# Reshaping a minibinder for a Pvc16 N-terminal domain protein

The target is a Pvc16 N-terminal domain-containing protein from Pseudonocardiaceae, possibly just one domain of it. Its site combines helical surface with neighbouring strands and loops.

Target sequence: MGHVHLALNLVSRALREVLAIGYRADPVVDALVGTKGVVFTDPGETAKDAPGCLSLWLYRVMENGHLRNIPVEEPPGSTTRRQPPLSLDLHYLLTPFTSSTENDQILLSSSMQLLHDNAIVYVQDPVAGTVDEIRVVLGRPEQAELTGIWEALHAPYRLSVTYVVRVVRIDSTRVDDTALVVDVRTIYSSLWPRSGTVPLEISDRHFAPPNGEPAVHERNRGG

Starting minibinder, 63 residues: SGIHNILRYLYDPEEARKYVDEILKEDPEAKDEIIRFLEWVKKNAGPIIAALAQELIDYVKSL

In silico complex, binder last:
Amino acid sequence: MGHVHLALNLVSRALREVLAIGYRADPVVDALVGTKGVVFTDPGETAKDAPGCLSLWLYRVMENGHLRNIPVEEPPGSTTRRQPPLSLDLHYLLTPFTSSTENDQILLSSSMQLLHDNAIVYVQDPVAGTVDEIRVVLGRPEQAELTGIWEALHAPYRLSVTYVVRVVRIDSTRVDDTALVVDVRTIYSSLWPRSGTVPLEISDRHFAPPNGEPAVHERNRGG
Amino acid sequence: SGIHNILRYLYDPEEARKYVDEILKEDPEAKDEIIRFLEWVKKNAGPIIAALAQELIDYVKSL
């Protein structure tokens, strides 16, 4: 319960940091985002205090229907299976807010290139102490899905793209399959079908209870 | 155990170095384990995160 909630927040922040660092490497793009950088508010609210930012809005959270991997190391006796690893599909809408249509295209293109080049991101859950792998893939929504999002926002349509982000917990103990022996990045790219089919098998993961981690820490993320 | 928490600070080099300093103050022998973890991060993540990991590896090696 709590770690899923924390993972959502940490995923969004990690994506923001990757984008922010990438923007700073290109003075043209850096000038377009100003001091606001990446914001998490929906584009309707973002428009009220724009320009100078990219809206990175988490608009849908889904449990991956293929998370029920074959149980590994099932306890003998009272139960024949372990709880499967949690895997989430997070849907983000990316909307650029600059002073012109051409600058919107520049900012969005840069953001898409950055996420393409940095598609694998790692975050740590401070409660569980585990490492989560984030795989970022450009979304392929049908036209009706995209227009439906904007209709629900009750905001004028703006140039935007969607991203699907899969969060998979990496257990620091043993991962029981050949996927982590070969190449984690290769296997995750094959799990995200390009034609819309959902992969039949997901990496096996074990939840690790939190222990020994710092209870409190200060965050200072400037981007 | 606390080594994985480096990921929370990795995006801010000043904070990442402070956190590593705190780990090493508590356990001076953790240096090699920190480097091994950061090398794993560098090898498996995209280039932005890999560069941040490398900068922190260099810092740890200088201690």

The target's helices contribute Ala14, Glu17, Val18 and Ile21, among others. Its Asn118 sits in a loop before the strand from Ile120 to Gln124, with Pro126, Gly129 and Val131 just beyond.

All structures and outcomes here are computed predictions about the interface, not measurements. Each trial alters the reference, meaning the best design so far, beginning with the starting minibinder. Changes always refer to binder residues.

## G46E and I48S

Is binding impaired by G46E and I48S? Yes, it is predicted to be severely impaired. In the reference, loop residue Gly46 makes a backbone hydrogen bond with target Ile120, while Ile48 in helix 4 rests against target Val18, Ile21 and Asn118. The variant has no reliable placement. Lost glycine flexibility or lost hydrophobic bulk could each be responsible.

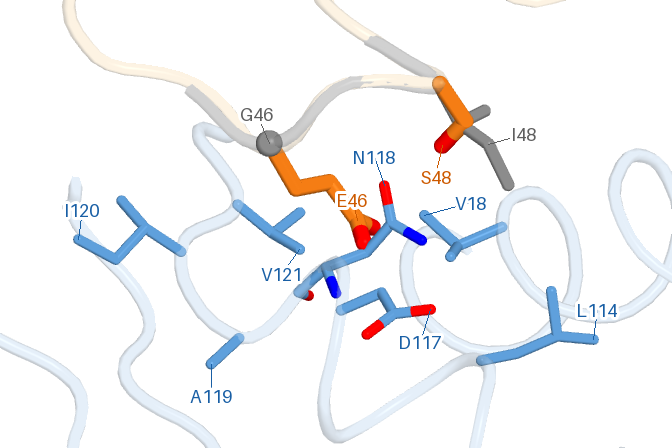
I48S and G46E near target Val18, Asn118 and Ile120, with old side chains gray, new ones orange and target residues blue. Each close-up shows one of several predicted models, with close polar atoms joined by dashes; a bond that most other predictions lack is treated as absent in the text.

## H4Q, N5Y, D12Q and P47T

Is the H4Q, N5Y, D12Q, P47T variant worse at binding than the reference? Yes, it is modelled as far worse, with no dependable pose. Beforehand, His4 meets target Val131, Asn5 hydrogen-bonds to target Gln124, and Pro47 lies against target Asn118; loop residue Asp12 has no steady contact. Helices 1 and 4 change together, so no single cause stands out.

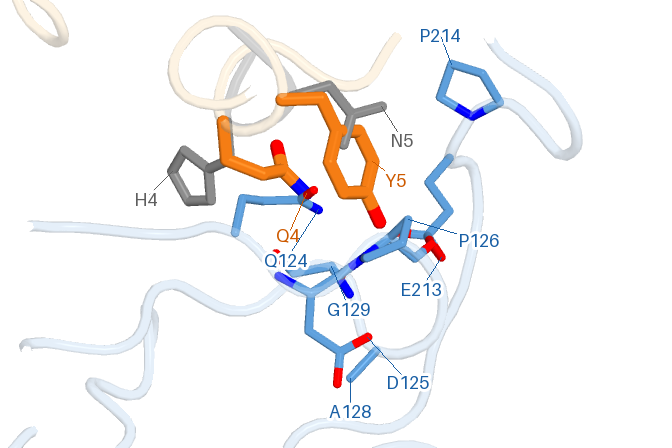
H4Q and N5Y beside target Gln124, Pro126 and Gly129.

## K43Q and I48F

What is the verdict on K43Q and I48F? Strongly detrimental, in the prediction, and the pose becomes uncertain. Lys43 in helix 3 has no lasting target contact, so suspicion falls on position 48, where a phenyl ring may not fit the space isoleucine fills beside target Val18 and Ile21.

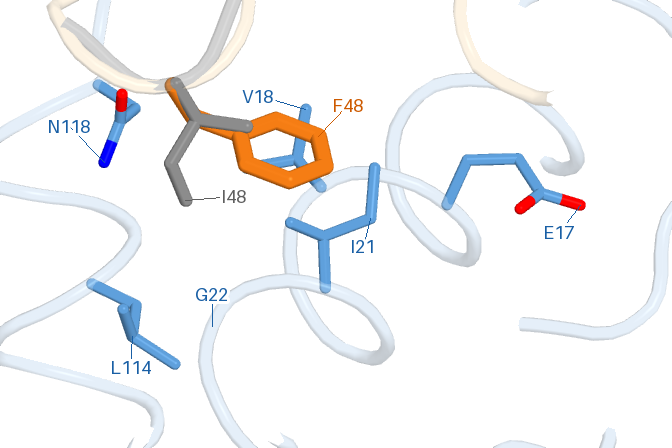
I48F among target Val18, Ile21 and Asn118.

## H4F and P47R

Do H4F and P47R impair binding? Yes, predicted binding falls sharply, and no convincing complex forms. A larger, nonpolar ring replaces His4 beside target Val131, and a long, charged chain replaces Pro47 beside target Asn118. Proline often suits the start of a helix, so its loss may unsettle helix 4.

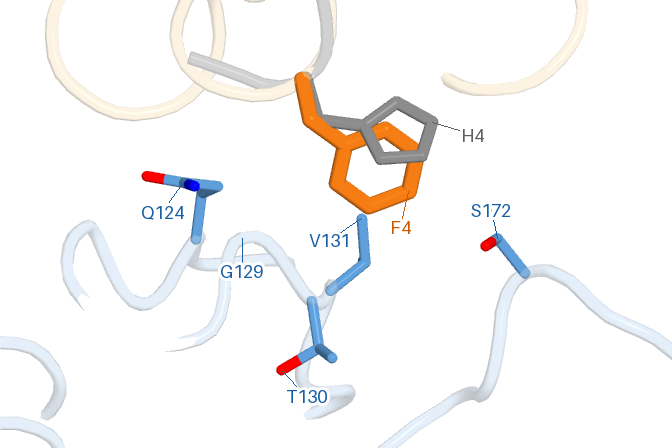
H4F near target Gln124, Gly129 and Val131.

## Y11S and Y19F

Does the Y11S, Y19F variant bind worse than the reference? Yes, it is computed to be much worse and cannot be placed with confidence. Loop residue Tyr11 normally covers target Ala14, Glu17 and Ile21, whereas Tyr19 in helix 2 has no stable contact. Serine is probably too small to cover that helical surface.

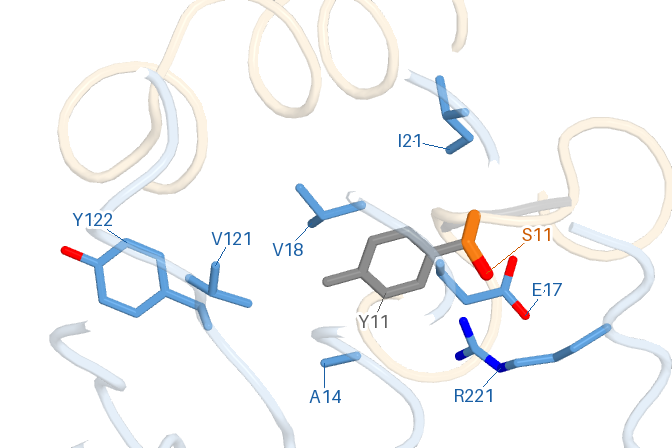
Y11S facing target Ala14, Glu17 and Ile21.

## N5Y and I48T

What is the verdict on N5Y and I48T? They are predicted to be very detrimental, leaving the binding mode unresolved. Tyrosine may be too long to reproduce Asn5's hydrogen bond to target Gln124. Threonine keeps Ile48's branching but offers less nonpolar surface to target Val18 and Ile21.

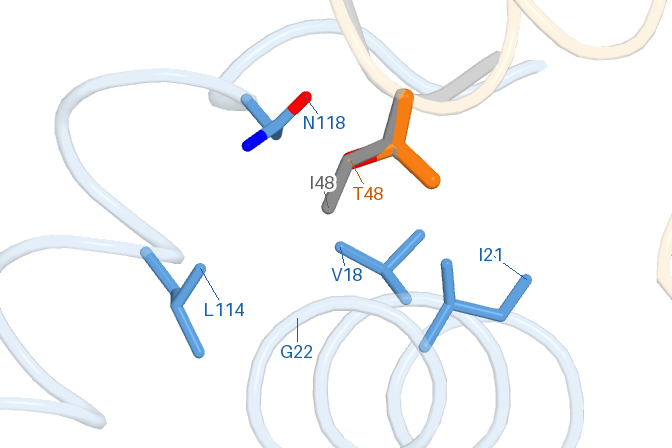
I48T beside target Val18, Ile21 and Asn118.

## H4K, R8Q, Y11F and A45S

Is binding impaired by H4K, R8Q, Y11F and A45S? Not at all; predicted binding is enhanced, and this variant becomes the reference. Lys4 keeps histidine's contact with target Val131. Where Arg8 only leans on target Gln124, Gln8 also hydrogen-bonds to it and reaches target Pro126. Phe11 retains tyrosine's partners and adds target Val18, while Ser45 merely grazes target Tyr122, which alanine packs against.

The pose shifts: Pro47 gains target Asp117, Gly46 loses its hydrogen bond, and Ile49 leaves target Val18. Amide pairing at position 8 and a more hydrophobic ring at 11 plausibly help, though neither is tested alone.

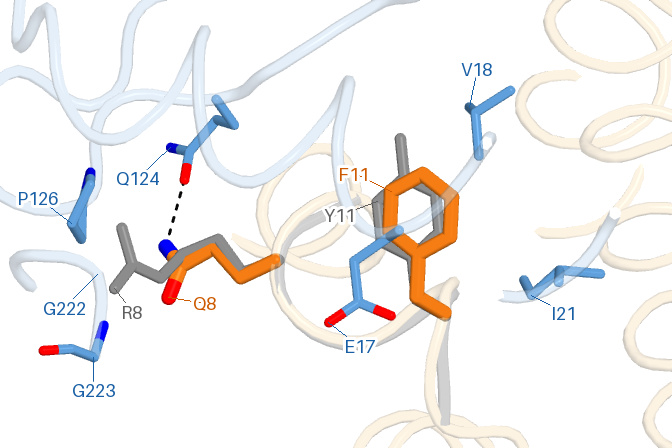
Y11F and R8Q with target Val18, Ile21, Gln124 and Pro126.

## L7M, F11R and I23K

Is the L7M, F11R, I23K variant a worse binder than the reference? Yes, it is expected to be far worse, and no trustworthy pose emerges. In the reference, Leu7 in helix 1 sits against target Tyr122, Gln124 and Val131. Arginine at 11 would bring charge to the target's nonpolar Val18 and Ile21. Ile23 has no steady target contact, but lysine there might disturb the binder's fold.

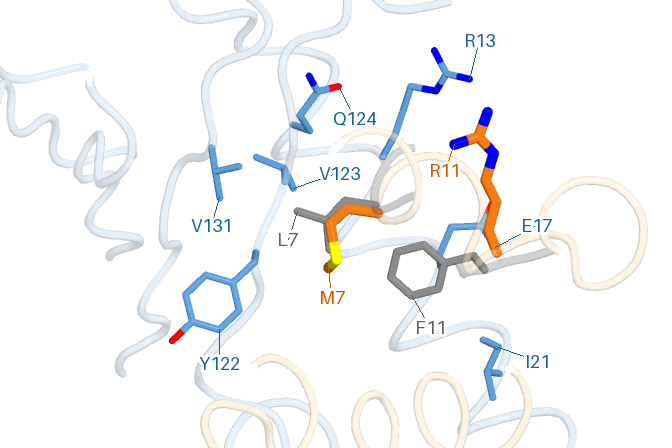
F11R and L7M near target Glu17, Ile21, Tyr122 and Val131.

## V41I and I49V

What is the verdict on V41I and I49V? Beneficial, by prediction, so both carry forward. Val41 in helix 3 has no consistent contact, but the longer isoleucine reaches target Tyr122. In helix 4, Ile49 packs against target Val121, whereas valine only brushes target Asn118. The binder adopts a different pose, so the gain may reflect overall reseating more than either contact.

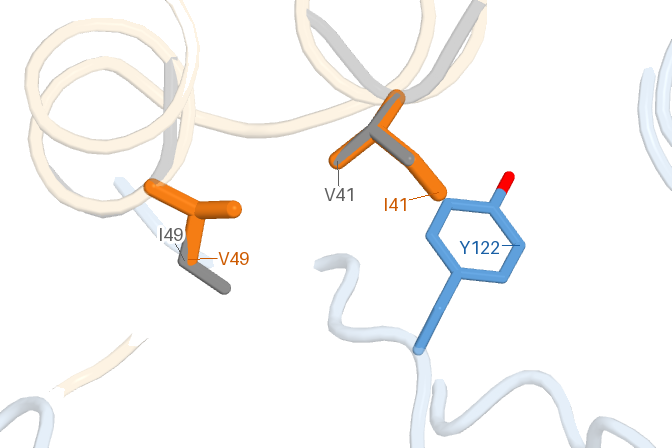
I49V and V41I with target Tyr122.

## I3A, L7I and F11M

Do I3A, L7I and F11M impair binding? Yes, modelled binding suffers greatly, with no credible docking. Flexible methionine may replace Phe11 poorly against target Glu17, Val18 and Ile21. However, position 7 also changes shape against the target strands, and Ile3, despite lacking a steady contact, may support helix 1.

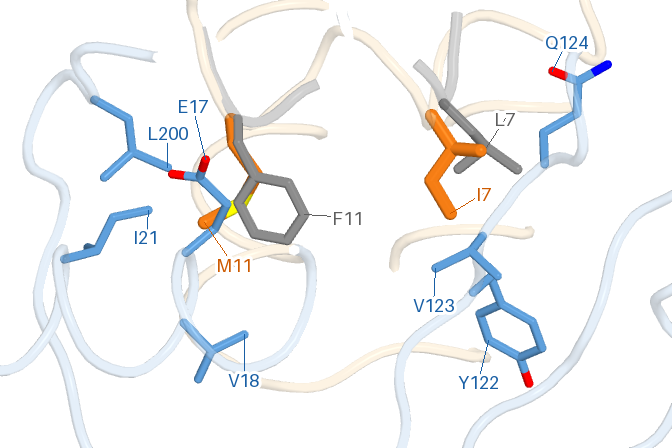
F11M and L7I beside target Val18, Ile21, Tyr122 and Gln124.

## L7I, I23L and A51K

Is the L7I, I23L, A51K variant worse at binding than the reference? No, it is predicted to be better and becomes the new reference. Ile7 keeps leucine's contacts with target Tyr122, Gln124 and Val131 and adds target Val123. Positions 23 and 51 have no steady contact before or after. As the pose shifts, Phe11 gains target Val121 and Ile41 loosens from target Tyr122.

Isoleucine's branching may suit the strand, although the other changes could contribute. Its success here suggests that I3A or F11M drives the preceding loss.

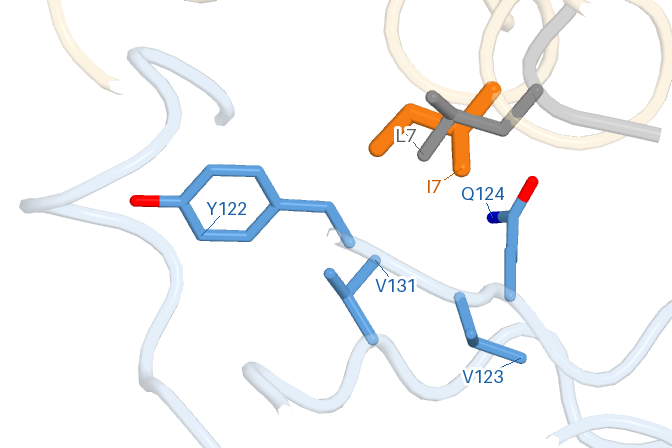
L7I against target Tyr122, Val123, Gln124 and Val131.

## K4L, Q8I and W40D

What is the verdict on K4L, Q8I and W40D? Highly detrimental to computed binding. In the reference, Lys4 now hydrogen-bonds to the backbone of target Gly129, and Gln8 to target Gln124. Their nonpolar replacements lose these bonds, although Ile8 still meets target Pro126. In helix 3, aspartate gives up Trp40's packing on target Tyr122, and the pose shifts. Any of these losses could matter.

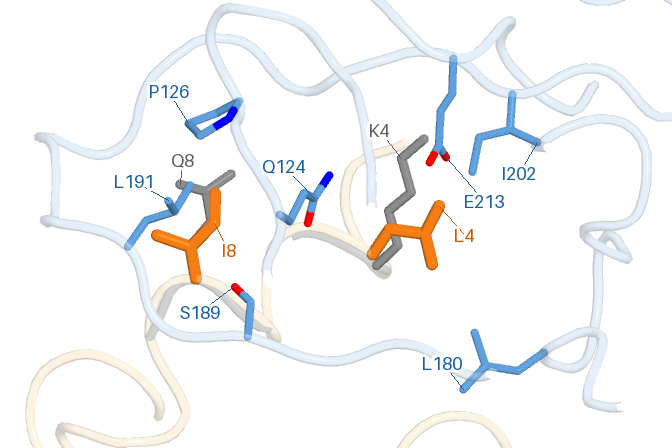
K4L and Q8I with target Gln124 and Pro126.

## N5H, Q8L, F37A and S45F

Is binding impaired by N5H, Q8L, F37A and S45F? Yes, heavily in the prediction, which gives no clear pose. Asn5 and Gln8 both hydrogen-bond to target Gln124 in the reference, something leucine's side chain cannot do. Phe37 and Ser45 only skim the target, but such large size changes might disrupt the fold or crowd the interface.

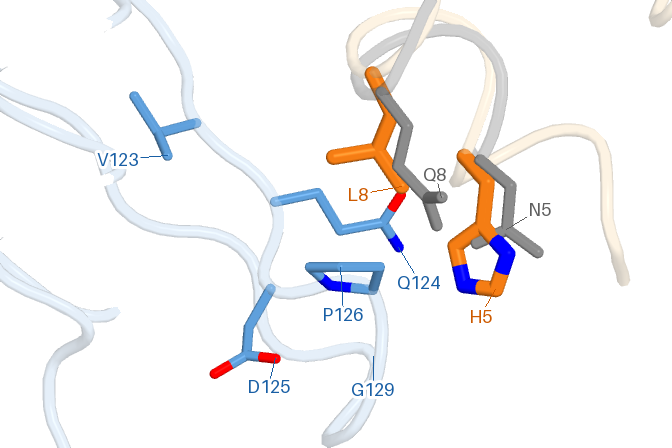
N5H and Q8L around target Gln124 and Pro126.

## I7A, S45K, G46S and L52M

Does the I7A, S45K, G46S, L52M variant bind worse than the reference? Yes, it is modelled as much worse, with its position left uncertain. Alanine probably cannot span the target strands as Ile7 does. The binder's Ser45, Gly46 and Leu52 make only glancing contacts, though replacing glycine could strain the loop.

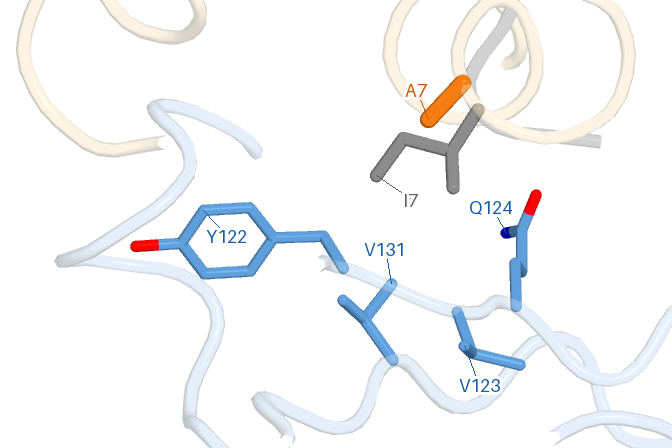
I7A facing target Tyr122, Val123, Gln124 and Val131.

## S1A, Q8H, I41M and L52M

What is the verdict on S1A, Q8H, I41M and L52M? Detrimental to predicted binding, so the reference stands. His8 keeps glutamine's packing but hydrogen-bonds to the backbone of target Gln124. Met41 packs more fully against target Tyr122, while contacts at positions 1 and 52 stay negligible. The pose shifts and Phe11 loses target Val121, which may matter, but these mixed contacts do not clearly explain the decline.

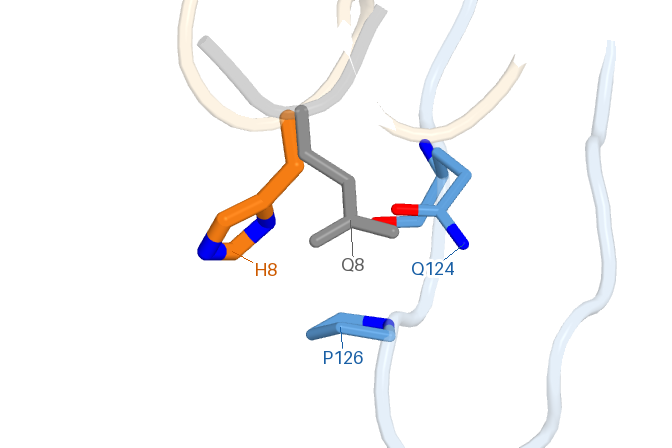
Q8H beside target Gln124 and Pro126.

## What this target wants from a binder

The best design carries H4K, L7I, R8Q, Y11F, I23L, V41I, A45S, I49V and A51K. It is predicted to bind far better than the start, with a confidently modelled interface.

Final sequence: SGIKNIIQYLFDPEEARKYVDELLKEDPEAKDEIIRFLEWIKKNSGPIVAKLAQELIDYVKSL

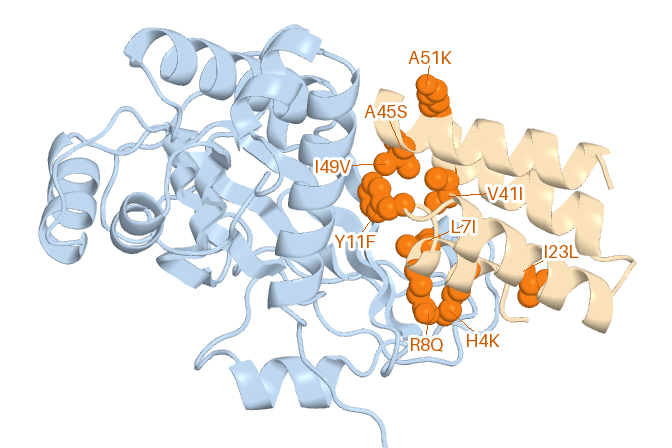
The final complex, with the target pale blue, the binder pale orange and side chains that differ from the start as orange spheres.

The predictions favor well-fitted hydrophobic side chains across the site. On the binder, Phe11 and Ile48 share target Val18 and Ile21, and Ile48 also makes a backbone hydrogen bond to target Asn118. Ile7 spans target Tyr122 through Gln124 and Val131. Trp40 and Asn44 rest on target Tyr122, and Pro47 on target Asp117 and Asn118.

Alongside this packing, they favor polar partners in helix 1: amides at positions 5 and 8 for target Gln124, and lysine at 4 for the backbone of target Gly129.

They disfavor variants that remove the ring at binder position 11 or 40, shrink 7 to alanine, replace Gly46, Pro47 or Ile48, or make 4 and 8 nonpolar. Because every trial combines changes, each of these preferences remains an inference.